The target was the TetR C-terminal (Proteobacteria type) domain-containing transcriptional regulator from Croceicoccus.

Target sequence: MYRYLDHRTADLAPAEAFIVAATRKWVGAVSKRKCPADAVASDFLDRGLMAGVGAFHRILTVLNVRARLRFGFAMEGCPLIAEGEALILSLLQERCSRAVTLQCIFGQEHVAEVCSAAIDDFNAALHVAGMPL

Starting minibinder sequence: RDVLDRGGFKPTGDKLYIEDLPNEELNFLREIDREISEEEREAAKEFFLRLADLVRSRGIEVIAVVEDPDDPDIRDLIERARARGIEVRVVEPR

All structures and binding effects described here were predicted by computation, and none was measured in a laboratory.

## Design 1: L4M/R50W/R58K

The starting minibinder served as the first parent sequence. Its L4 lay against target V128, its R50 touched target C35 and formed a salt bridge with D38, and its R58 engaged target S42, L45 and D46. When L4M/R50W/R58K was applied, predicted binding fell sharply. No reliable pose emerged. Tryptophan cannot form a salt bridge, which may have contributed, although the three replacements were not separated.

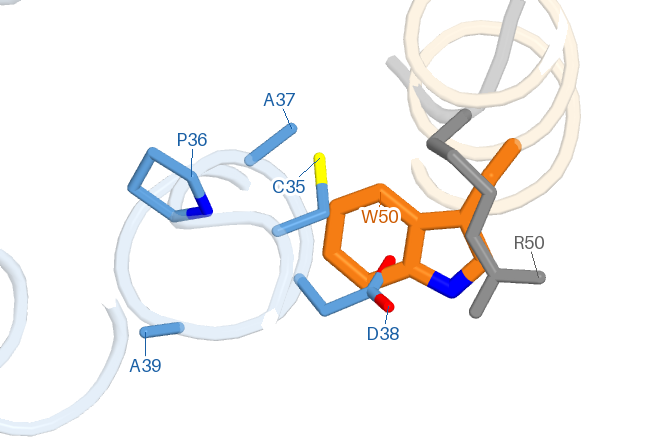
R50W overlaid on the parent pose, with the old side chain gray, the new one orange and target residues C35 to A39 blue. Only one of the repeated predictions is pictured each time, with dashes for its possible hydrogen bonds; the description keeps to bonds found in a majority of the models.

## Design 2: F9I/F28P

Binder F9, on the first strand, contacted target M50 and V53, while binder F28, in the first helix, rested on target R58, T61, V62 and V114. When F9I/F28P was modeled, the complex was strongly destabilized. The binder could not be placed with confidence. Proline was the likelier cause, since it removes a broad aromatic surface and interrupts helical hydrogen bonding.

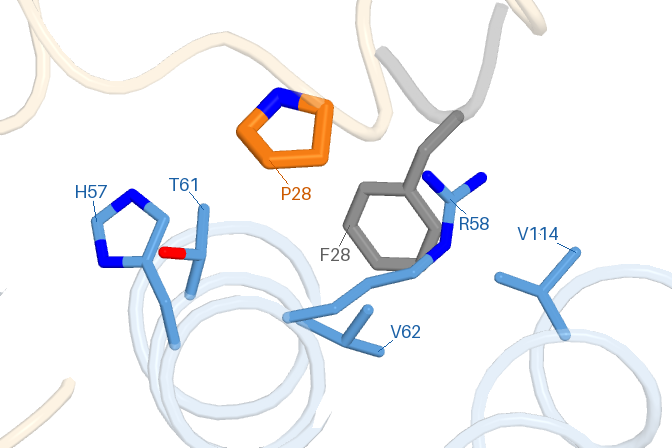
F28P beside target H57, R58, T61, V62 and V114.

## Design 3: G8I/V55K

Binder G8, in a loop, and V55, in the second helix, only grazed target A51 and M50, respectively. With G8I/V55K installed, the design was predicted to be a far inferior binder. It had no dependable pose. Isoleucine may have restricted a turn suited to glycine, or lysine may have brought a charge into nonpolar surroundings.

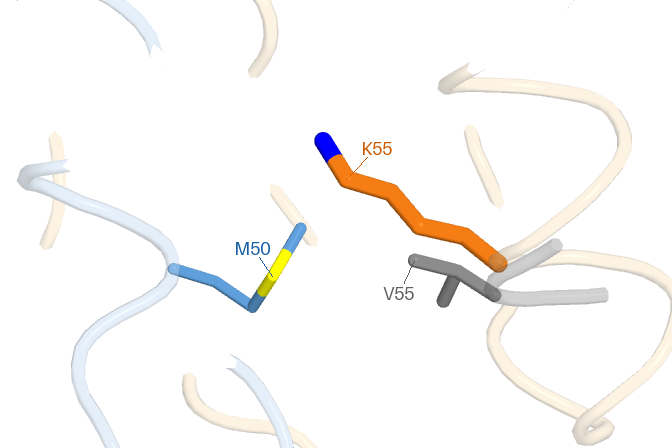
V55K beside target M50.

## Design 4: V3P/K15E/F28P

Binder loop residue V3 touched target D121, binder K15 on the second strand had no lasting partner, and binder F28 covered the patch around target V62. With V3P/K15E/F28P, predicted binding weakened greatly. No convincing complex formed. The recurrence of F28P cast further suspicion on proline in this helix, without isolating its effect.

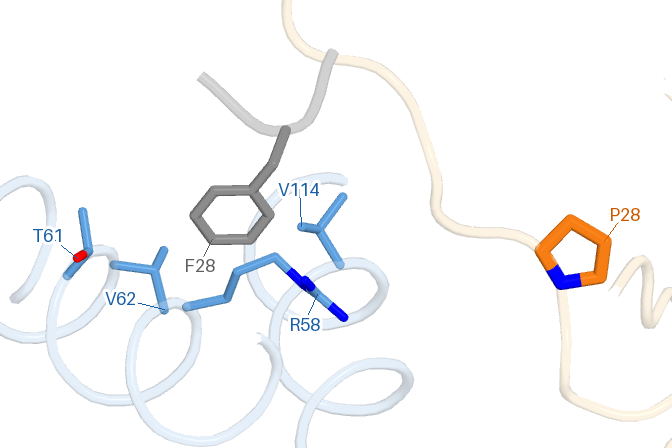
F28P overlaid on the parent pose near target R58, T61, V62 and V114.

## Design 5: F9I/E40R

Binder F9 lay on target M50 and V53, whereas binder E40, in the second helix, made no persistent contact. When F9I/E40R was applied, predicted binding rose substantially, and this design became the parent sequence.

Binder I9 retained the contact with target M50, and binder R40 reached target V65. Isoleucine preserves hydrophobic character, and the long aliphatic stem of arginine can lie against valine, so either could have helped. The accommodation of F9I here also pointed to F28P as the liability in design 2.

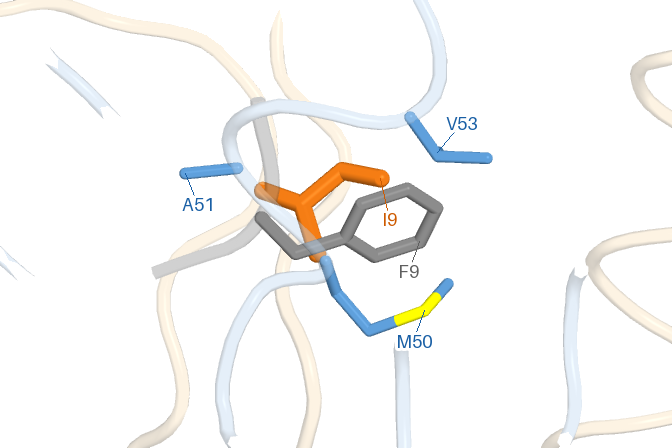
F9I beside target M50, A51 and V53.

## Design 6: F28Y/E46Y

Binder F28 sat among target R58, T61, V62 and V114, and binder E46, in the second helix, brushed target C35. Modeling F28Y/E46Y gave a severely destabilized complex. Its geometry was uncertain. The added hydroxyl at binder position 28 may have been poorly suited to a valine-rich patch, but E46Y could equally have been responsible.

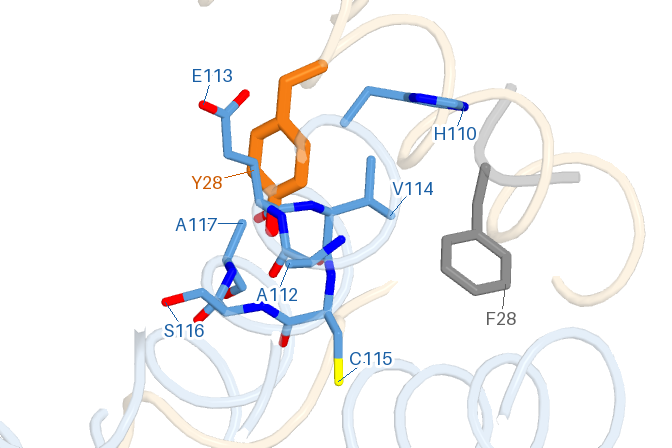
F28Y overlaid on the parent pose, with target residues including H110, E113 and V114.

## Design 7: E25Q/E46Y

Binder E25, in the first helix, lay against target R58 and formed a salt bridge with it, while binder E46 skirted target C35. With E25Q/E46Y installed, the design was computed to bind far less well. No trustworthy pose was obtained. Glutamine lacks the charge for a salt bridge, but E46Y was shared with the preceding design and was a plausible common cause.

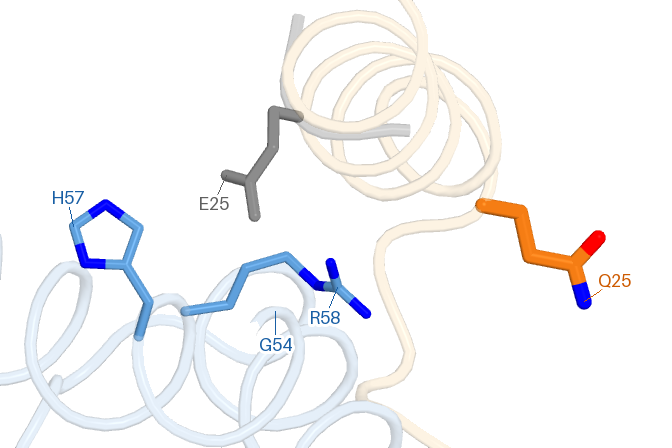
E25Q overlaid on the parent pose near target G54, H57 and R58.

## Design 8: R6K/L54H

Binder loop residue R6 had no regular partner, whereas L54, in the second helix, fitted against target A41 and S42. With R6K/L54H, modeled binding weakened markedly. The bound arrangement was unresolved. Because R6K was conservative, the more probable difficulty was a polar histidine ring where leucine had packed against small side chains.

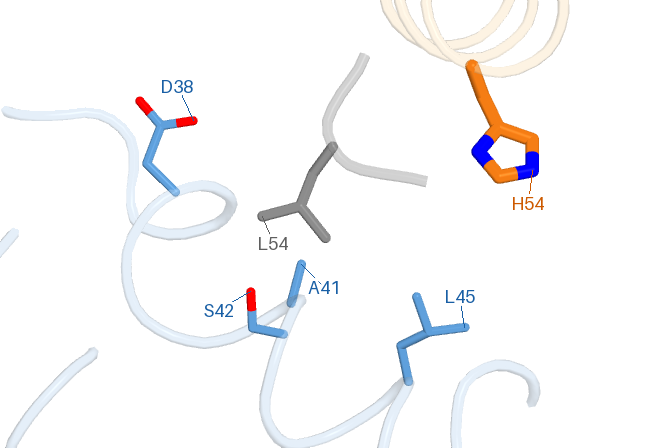
L54H overlaid on the parent pose near target D38, A41, S42 and L45.

## Design 9: D5S/E25L

Binder D5 occupied a loop without sustained target contact, and binder E25 was paired with target R58. Applying D5S/E25L raised predicted binding, and both replacements entered the parent sequence.

Binder S5 remained unengaged, while L25 still lay against target R58. The salt bridge at this position was therefore dispensable in the model, perhaps because leucine suited the nonpolar stem of the arginine. An indirect contribution from D5S could not be excluded.

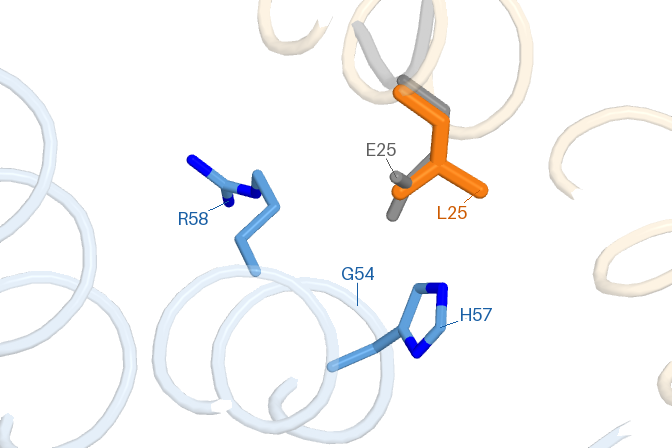
E25L beside target G54, H57 and R58.

## Design 10: F28M/F47Y

Binder F28 occupied the patch around target V62, and binder F47, in the second helix, contacted target C35, P36, A37 and H57. When F28M/F47Y was modeled, the complex was greatly destabilized. No contacts could be assigned reliably. Flexible methionine may have substituted poorly for a flat ring, or the tyrosine hydroxyl may have crowded its site.

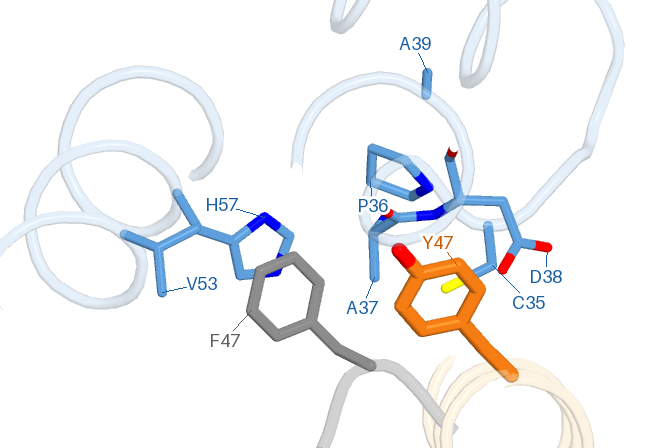
F47Y overlaid on the parent pose near target C35, P36, A37 and H57.

## Design 11: R40I/R50L

In the binder's second helix, R40 touched target V65 and R50 engaged target C35 and D38. With R40I/R50L installed, the design was predicted to be a much poorer binder. It lacked a well-defined pose. As in design 1, the charged partner of target D38 had been removed, which suggested that this salt bridge mattered, although neither design tested it alone.

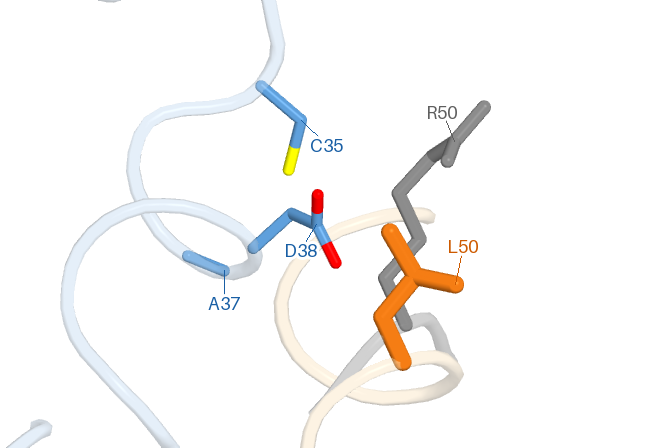
R50L beside target C35, A37 and D38.

## Design 12: L16M/D20Q/R34V

Binder L16, on the second strand, made only glancing contact with target M50, and binder loop residues D20 and R34 had no stable partners. With L16M/D20Q/R34V, predicted binding improved, and the design became the parent sequence.

Binder M16 now packed against target M50 and binder V34 against target R66, while binder Q20 stayed free. Binder L25 also gained a contact with target H57. The longer reach of methionine and the removal of a positive charge near target R66 were both plausible contributors.

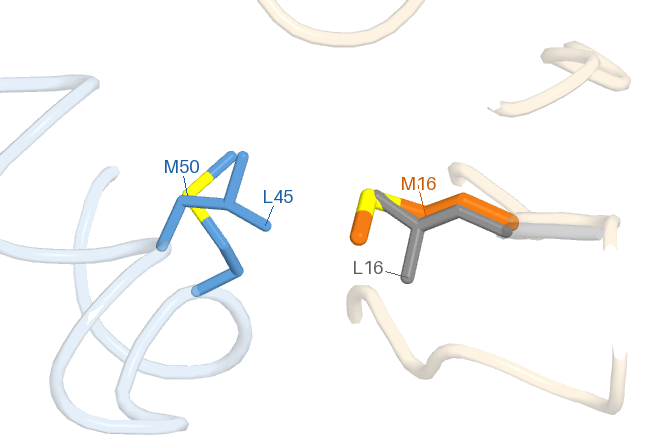
L16M beside target L45 and M50.

## Design 13: F28E/I32Y/R40V

In the first helix, binder F28 and I32 shared target V62 and V114, and I32 made a backbone hydrogen bond to target R66. Binder R40 touched target V65. When F28E/I32Y/R40V was applied, computed binding dropped steeply.

The pose shifted. Binder E28 kept only target V114, binder Y32 moved to target H110, and binder V40 stayed on target V65. Binder L21 gained target G54, and binder L25 traded target H57 for T61. A charge and a bulky ring probably displaced the helix from its hydrophobic seat.

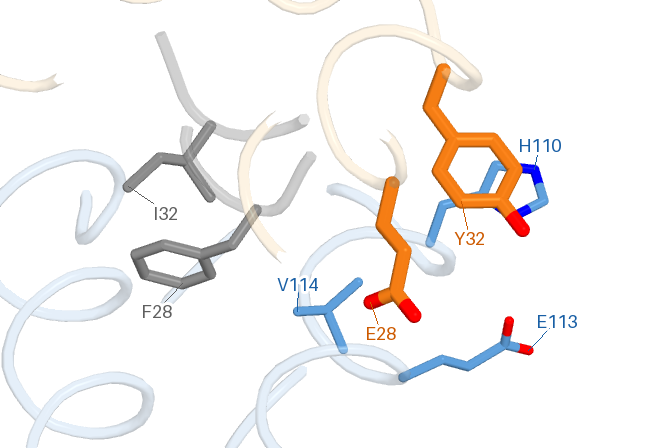
I32Y and F28E near target H110, E113 and V114, with the parent binder overlaid on the variant pose.

## Design 14: K15M/V34E

Binder K15 made no consistent contact, and binder V34 lay against target R66. When K15M/V34E was modeled, the stability of the complex was essentially unaffected, and the parent sequence was retained. Neither new side chain engaged the target steadily. The valine contact thus appeared to contribute little, suggesting that it was not the main source of the gain in design 12.

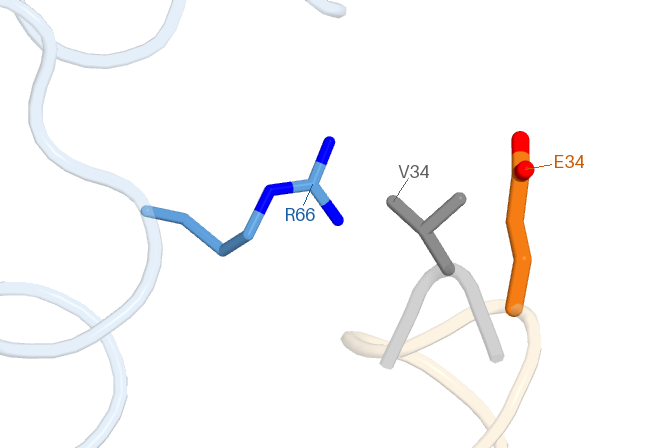
V34E beside target R66.

## Design 15: I32K/V55P

Binder I32 contacted target V62 and V114 and hydrogen-bonded through the backbone to target R66, while binder V55 lightly touched target M50. With I32K/V55P installed, the design was expected to bind far more weakly. No credible pose was found. A charge between two valines and a proline within the second helix could each have been disruptive.

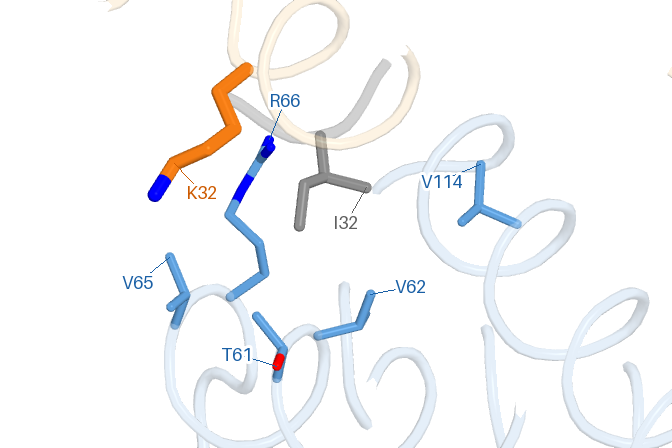
I32K beside target T61, V62, V65, R66 and V114.

## Design 16: R40E/F47L

Binder R40 rested on target V65, and binder F47 spanned target C35, P36, A37 and H57. With R40E/F47L, predicted binding weakened considerably.

The restored binder E40 had no steady partner, and L47 reached only target A37. Binder L25, R50 and L51 also lost their packing against target R58, C35 and A41, respectively. Leucine may have underfilled the phenylalanine site and loosened the wider interface, although the reversal at position 40 may have shared responsibility.

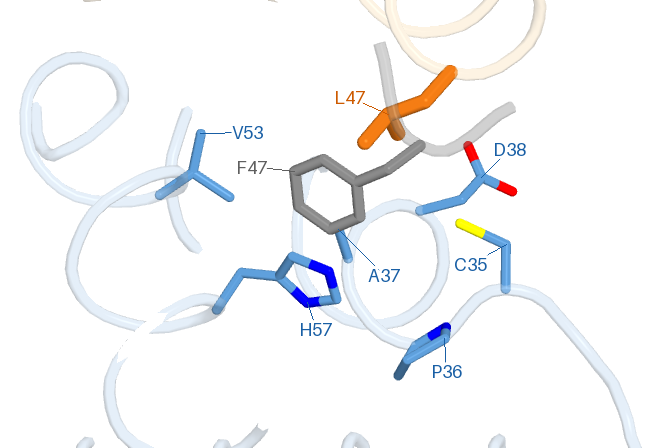
F47L beside target C35, P36, A37 and H57.

## Design 17: I9Y/L25P/V90A

Binder I9 touched target M50, binder L25 lay on target H57 and R58, and binder V90, on the fourth strand, had no lasting target contact. Applying I9Y/L25P/V90A lowered predicted binding sharply.

Binder Y9 merely grazed target A51, and binder P25 and A90 were unengaged. Binder I32 gained target V111, while binder R40 lost target V65. The loss of two hydrophobic contact points, perhaps compounded by proline distorting the first helix, offered a likely explanation.

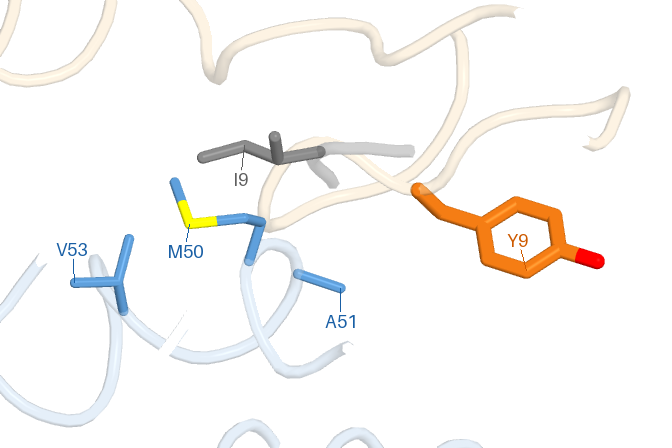
I9Y beside target M50, A51 and V53.

## Design 18: L25W/R58H

Binder L25 contacted target H57 and R58. The binder's own R58, in the second helix, hydrogen-bonded to target S42, lay along L45 and formed a salt bridge with D46. When L25W/R58H was modeled, the complex was strongly destabilized.

Binder W25 kept both partners and added target G54, but binder H58 retained only target L45. The two lost polar interactions seemed the likelier cause, since histidine is shorter than arginine and mostly uncharged.

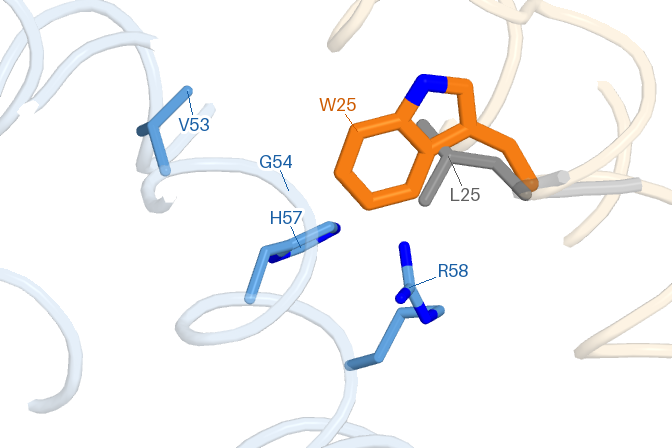
L25W beside target V53, G54, H57 and R58.

## Design 19: P11Q/S37T

Neither binder P11, on the first strand, nor binder S37, in a loop, contacted the target consistently. With P11Q/S37T installed, the design was predicted to be a superior binder, and both replacements were kept.

Binder Q11 just reached target L45, and binder T37 remained free. Elsewhere, binder I32 and L51 gained target V111 and A37, respectively, while binder F28 and R40 lost target T61 and V65. These mixed changes did not clearly explain the improvement.

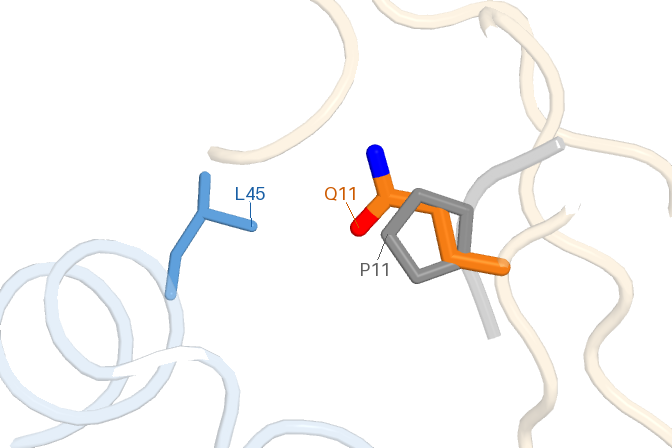
P11Q beside target L45.

## The final design and the preferences of the target

Design 19 was the best overall, carrying D5S/F9I/P11Q/L16M/D20Q/E25L/R34V/S37T/E40R. Its interface was modeled with confidence, and its predicted binding was far better than that of the starting minibinder.

Final sequence: RDVLSRGGIKQTGDKMYIEQLPNELLNFLREIDVEITEERREAAKEFFLRLADLVRSRGIEVIAVVEDPDDPDIRDLIERARARGIEVRVVEPR

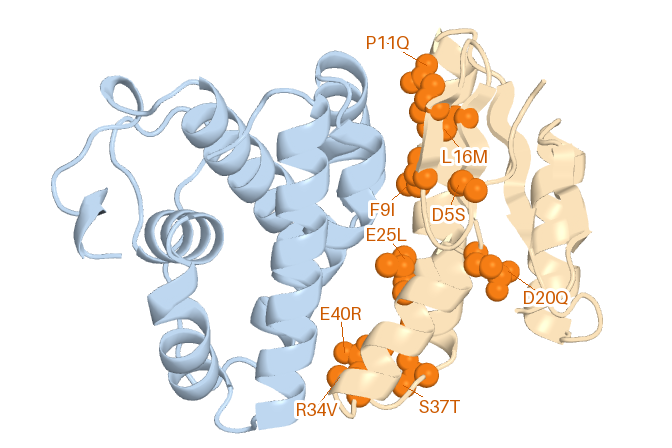
The final complex, with the target pale blue, the binder pale orange and side chains that differ from the start as orange spheres.

The predictions favored two helices with hydrophobic faces bordered by charged residues. In the first, binder F28 and I32 supplied an aromatic ring and a branched aliphatic side chain to target V62 and V114. Binder L25 lay on target H57 and R58, binder E24 formed a salt bridge with that arginine, and binder D33, in the following loop, hydrogen-bonded to target H110.

In the second helix, the favored arrangement placed binder F47 against target C35, P36, A37 and H57, and binder L51 and L54 around target A41. Binder R50 and R58 provided long, positive side chains for target D38 and D46, respectively. Outside the helices, nonaromatic hydrophobic residues at binder positions 9 and 16 covered target M50, and binder I60 met target L45.

The predictions disfavored proline in either helix, charges at binder positions 28 and 32, and replacement of binder F28, E46, F47, R50, L54 or R58 by the residues tried. Because replacements were always made in combination, these assignments remained inferences. Every predicted gain preserved the central hydrophobic residues and the two salt-bridging arginines while changing positions around them.